# Minibinder mutations at the DmlR interface

A serine near the N-terminus of DmlR, an HTH-type transcriptional regulator from Gammaproteobacteria, offered both its backbone and its hydroxyl for hydrogen bonding. It sat in a loop beside a largely hydrophobic helical surface, which a 68-residue minibinder covered mainly with its second and third helices.

Target sequence: MSSLLHQSASLIAFVRAVEAGSFSAAARNAGTTPSAISKGIARLEAELNAKLFRRSTRRLSLTPEGQAFFERVAPLLQAIDDSADALRHTGGARGHLRVSMPSELGRLLMPRIHSEFLAEHPDVELDLTLLDHHVEVIREGYDVIFRVGTLADSDLKSRTLARLDMALVASPAFLGQGPRPTSIEALRALPFVRYQLNGRTLPIVFANGETLIPRGRIGLDSGFGLRAAALDGMGIAYLMKCTVQQDLDSGALVQLLPEQPLPSQAIHSLHAFGALTPIRIKLFADFVQQALLGLSPEQDGAS

Starting binder: MSKEEKILKGLIEEFKGLLEKFAKKDPEVAERLAEIEKEFIKLYKKHPKNGEDLFRDFIRIFDEEINS

Binding was never measured; all structures and outcomes here were predicted computationally. Each candidate was built on, and compared with, the best design so far, called the working design.

## 1. I36→M

Binder I36, in helix 2, rested against target A79. Methionine there was disfavored by the calculation and was dropped. The candidate could not be placed reliably on the target, so its contacts were unknown; perhaps the longer, flexible chain fitted less well than branched isoleucine.

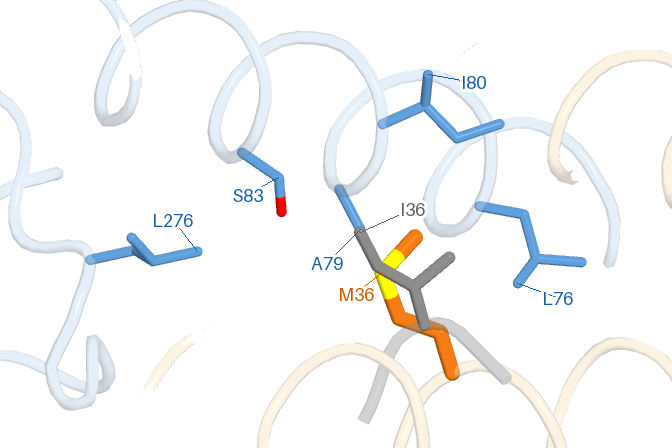
I36→M, with the old side chain in gray, the new one in orange and target residues, including A79 and I80, in blue. Here and below, any dashes link polar atoms that lie close in one sampled model; the text follows the consensus of the predictions, so the two can differ.

## 2. I61→M

In helix 3, binder I61 lay against target L4 and L5. Methionine left predicted binding about the same and was not adopted. It kept target L4 and exchanged L5 for I80, apparently an even trade of hydrophobic contacts.

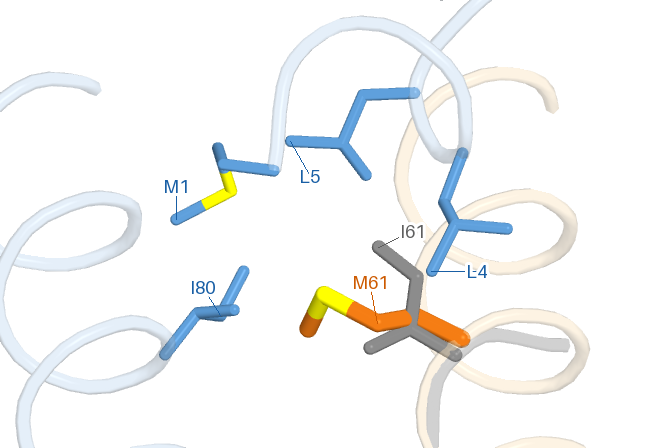
I61→M beside target M1, L4, L5 and I80.

## 3. R32→H/F62→T

Binder R32, in helix 2, formed a salt bridge with target D82 and a hydrogen bond to the T277 backbone. Binder F62, in helix 3, covered target S83, A84 and L87. The pair brought a large predicted loss and was discarded. No dependable complex emerged. Histidine lacks arginine's reach and threonine offers little hydrophobic surface, but the two effects could not be separated.

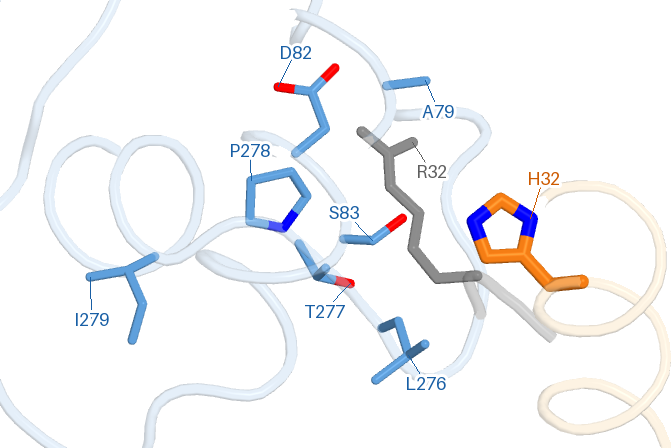
R32→H near target D82, L276 and T277.

## 4. I36→L/D57→E

Binder I36 touched target A79, while D57, in binder helix 3, hydrogen-bonded to the backbone of target H6, Q7 and S8 and to the S8 hydroxyl. By the model, this candidate was far less likely to bind, and the working design stood. Its position on the target was uncertain. Both mutations preserved chemical character, suggesting that shape mattered at one or both positions.

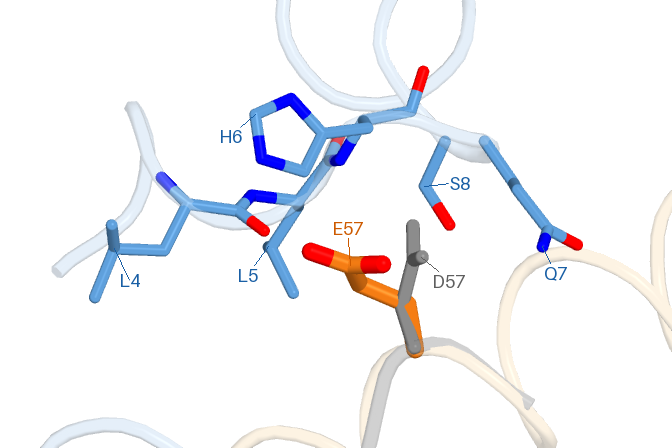
D57→E laid onto the earlier design's pose, beside target L4 through S8.

## 5. F22→I

Binder F22 reached from helix 1 to target L87. Isoleucine was predicted to improve binding and entered the working design. It made no consistent target contact in this candidate, so the contacts did not explain the gain.

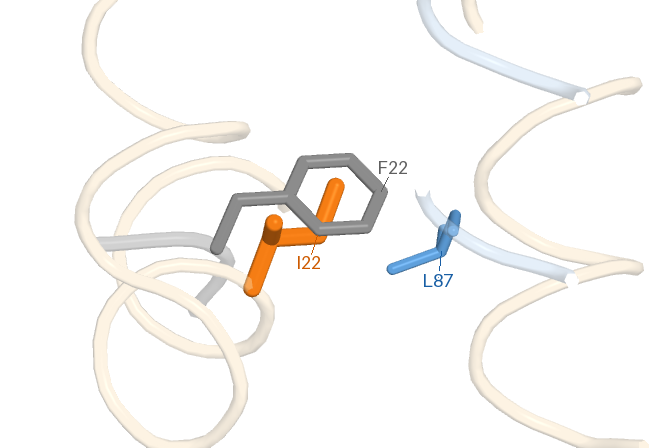
F22→I near target L87.

## 6. F40→I

The ring of binder F40, in helix 2, sat against target L76 and I80. With isoleucine the modelled interface improved, and the mutation was kept. The new side chain only grazed those residues, and binder L54 lost contact with target L11. Less bulk may have let the helices settle together more comfortably.

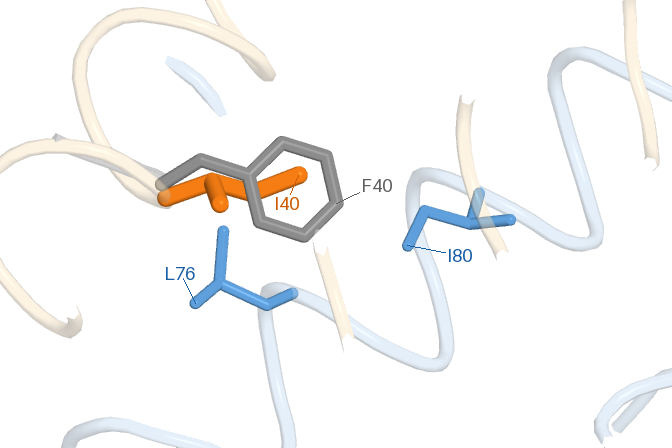
F40→I beside target L76 and I80.

## 7. N50→V

Early in helix 3, binder N50 touched target L11 and hydrogen-bonded to target E47. The calculation strongly disfavored this candidate, which was set aside. Valine found no lasting contact, the binder shifted, and its E39 and K46 parted from target L76 and R72, respectively. Removing a polar partner of target E47 without a replacement may have loosened this end of the interface.

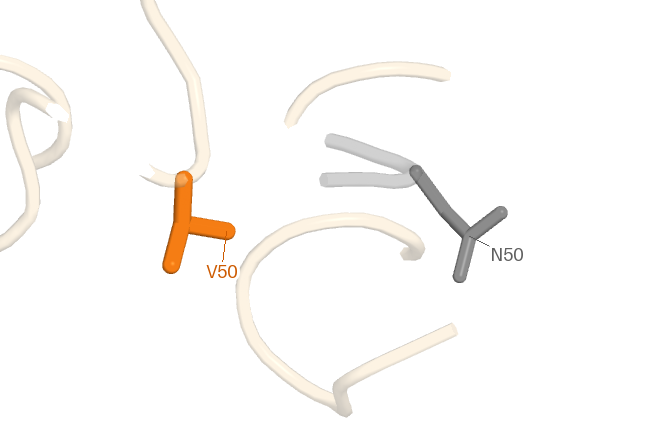
N50→V, with the old binder laid onto the new pose and no target residue close enough to draw.

## 8. I36→R

Binder I36 now contacted both A79 and I80 of the target. Arginine was predicted to impair binding severely, so isoleucine stayed. The model gave no trustworthy arrangement, but a long, charged side chain probably suited this nonpolar patch poorly.

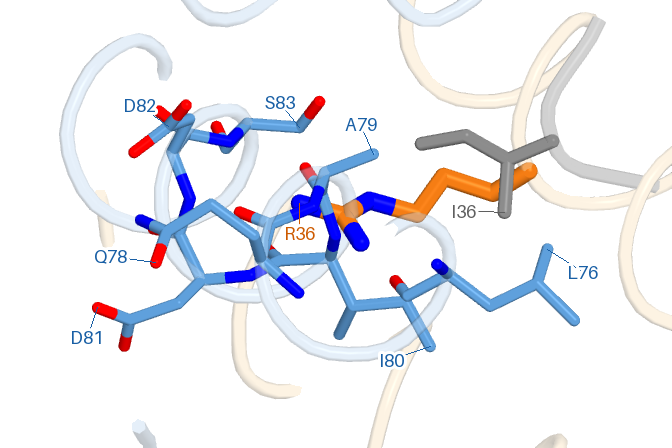
I36→R laid onto the earlier design's pose, near target A79, I80 and D82.

## 9. D53→N

Binder D53, in helix 3, leaned on target Q7. Its neutral counterpart, asparagine, made little predicted difference and was not retained. The amide kept that contact and added a hydrogen bond to the target Q7 backbone, which may merely have offset the cost of displacing water.

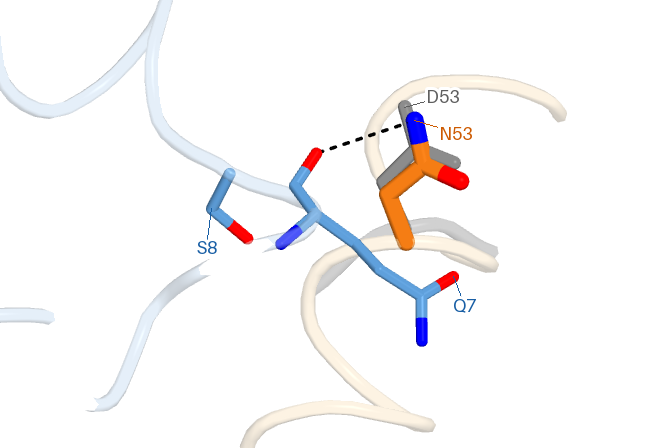
D53→N beside target Q7 and S8.

## 10. F62→V

Binder F62 spanned target S83, A84 and L87. With valine the candidate was about as likely to bind, by the model, and the working design kept phenylalanine. Valine reached only target L87. Binder L33, I40 and I61 gained contacts while V29, I36 and E39 lost some, so repacking may have compensated for the missing ring.

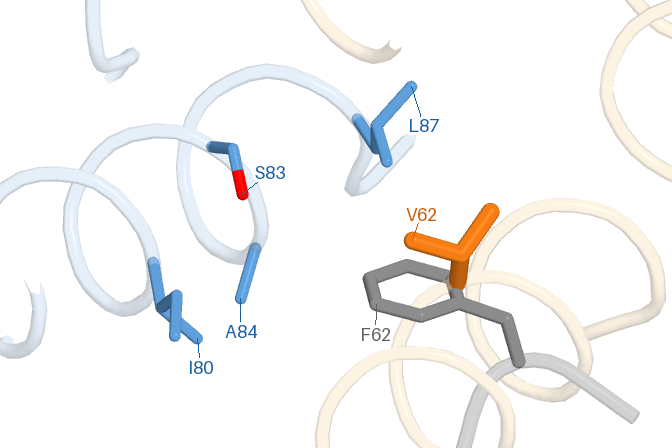
F62→V among target I80, S83, A84 and L87.

## 11. N50→V/D53→K

Binder N50 met target L11 and hydrogen-bonded to target E47, while binder D53 touched target Q7. Together the mutations yielded a predicted gain, and both were carried forward. Binder V50 nestled against target L44, E47 and L48, and binder K53 formed a salt bridge with E47 while still touching Q7. Binder L54 lost contact with target L77 and I80.

Valine alone had been strongly disfavored on the same working design. Lysine therefore probably took over as the partner of target E47, letting valine use the neighboring leucines. Lysine was not tested alone.

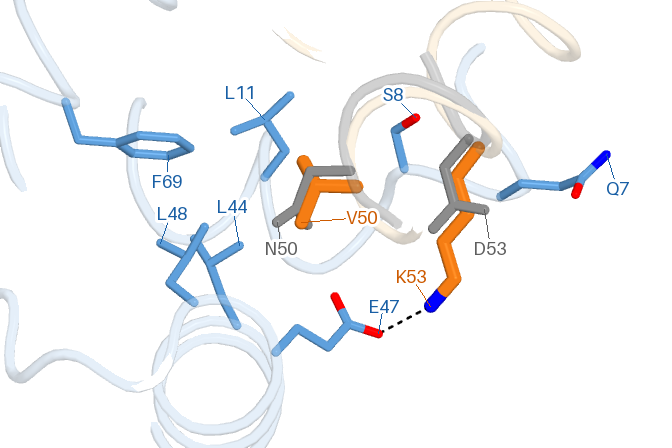
N50→V/D53→K near target Q7, L44, E47 and L48.

## 12. D57→L/F62→Q

Binder D57 hydrogen-bonded along the target loop from H6 to S8, and binder F62 covered target I80, S83, A84 and L87. The modelled interface deteriorated, and neither mutation was kept. Leucine touched target L4 and L5 without those hydrogen bonds, while glutamine hydrogen-bonded to target S83 and touched L87. Binder V50 and K53 also lost some contacts, although R32, L43 and H47 gained others. Losing the loop bonds was a plausible cause, but glutamine may have contributed.

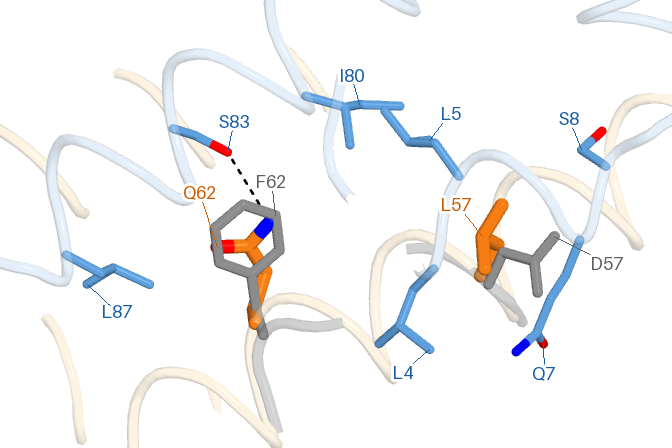
D57→L/F62→Q near target L4, L5, S8, S83 and L87.

## 13. I36→G

Binder I36 lay among target A79, I80 and L276. A predicted loss followed its replacement with glycine, and the working design was unchanged. Glycine only brushed target L76 and L276. It likely left a gap, and its flexibility may also have weakened helix 2.

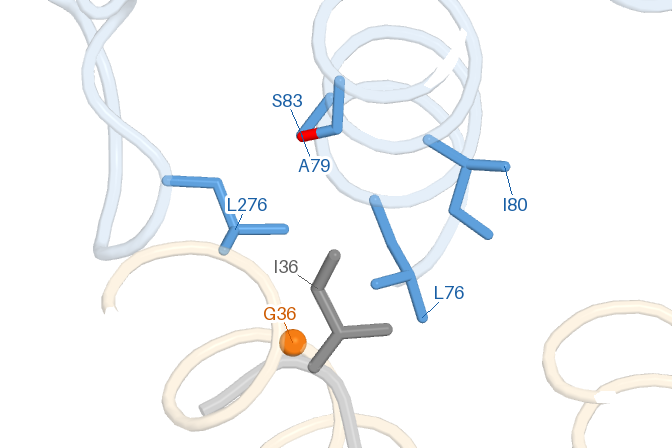
I36→G near target L76, A79, I80 and L276.

## 14. D57→E

Binder D57 lay along target L5, H6 and Q7, hydrogen-bonding to the loop backbone and the S8 hydroxyl. Glutamate was disfavored by the calculation and was not adopted. It still touched target L5 and Q7, but the hydrogen bonds vanished. Binder L54 also lost its backbone bond to target S8, and binder K53 and R56 left target Q7. With the charge unchanged, the extra methylene probably carried the carboxylate out of position.

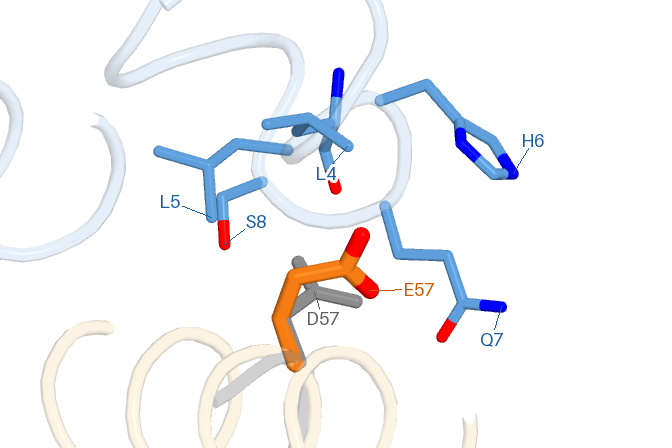
D57→E beside target L4 through S8.

## The final design and what DmlR asked of a binder

Candidate 11, carrying F22→I/F40→I/N50→V/D53→K, was the best overall. By the model it was far more likely to bind than the start, and its interface was predicted with confidence.

Final sequence: MSKEEKILKGLIEEFKGLLEKIAKKDPEVAERLAEIEKEIIKLYKKHPKVGEKLFRDFIRIFDEEINS

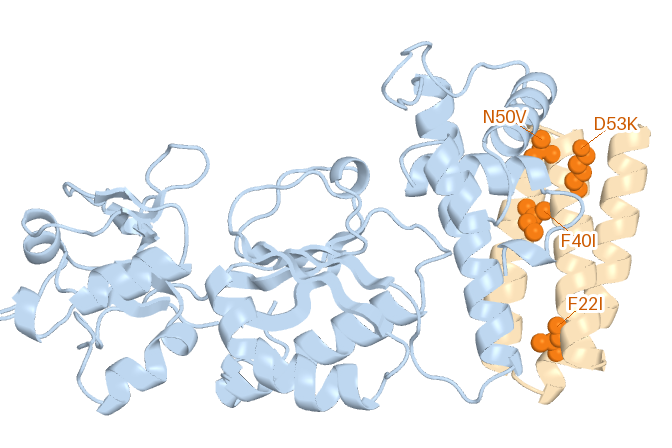
The final complex, with the target in pale blue, the binder in pale orange and side chains that differ from the start as orange spheres.

The predictions favored a hydrophobic middle flanked by well-placed polar groups. Aspartate at binder position 57 had the length to hydrogen-bond with the target's H6 to S8 loop, and isoleucine at 36 fitted against target A79, I80 and L276. Isoleucine was also preferred to phenylalanine at binder positions 22 and 40, which in the final complex touched target L87 and L76, respectively. Valine at 50, beside target L44 and L48, was favored when lysine at 53 paired with target E47. Binder positions 61 and 62 were more forgiving, accepting the nonpolar methionine and valine, respectively.

The calculations argued against a longer, charged or absent side chain at binder position 36, a longer acid at 57, and valine at 50 without a partner for target E47. Leucine at 36 or 57, histidine at 32 and polar residues at 62 appeared only in disfavored pairs, so their individual effects remained uncertain.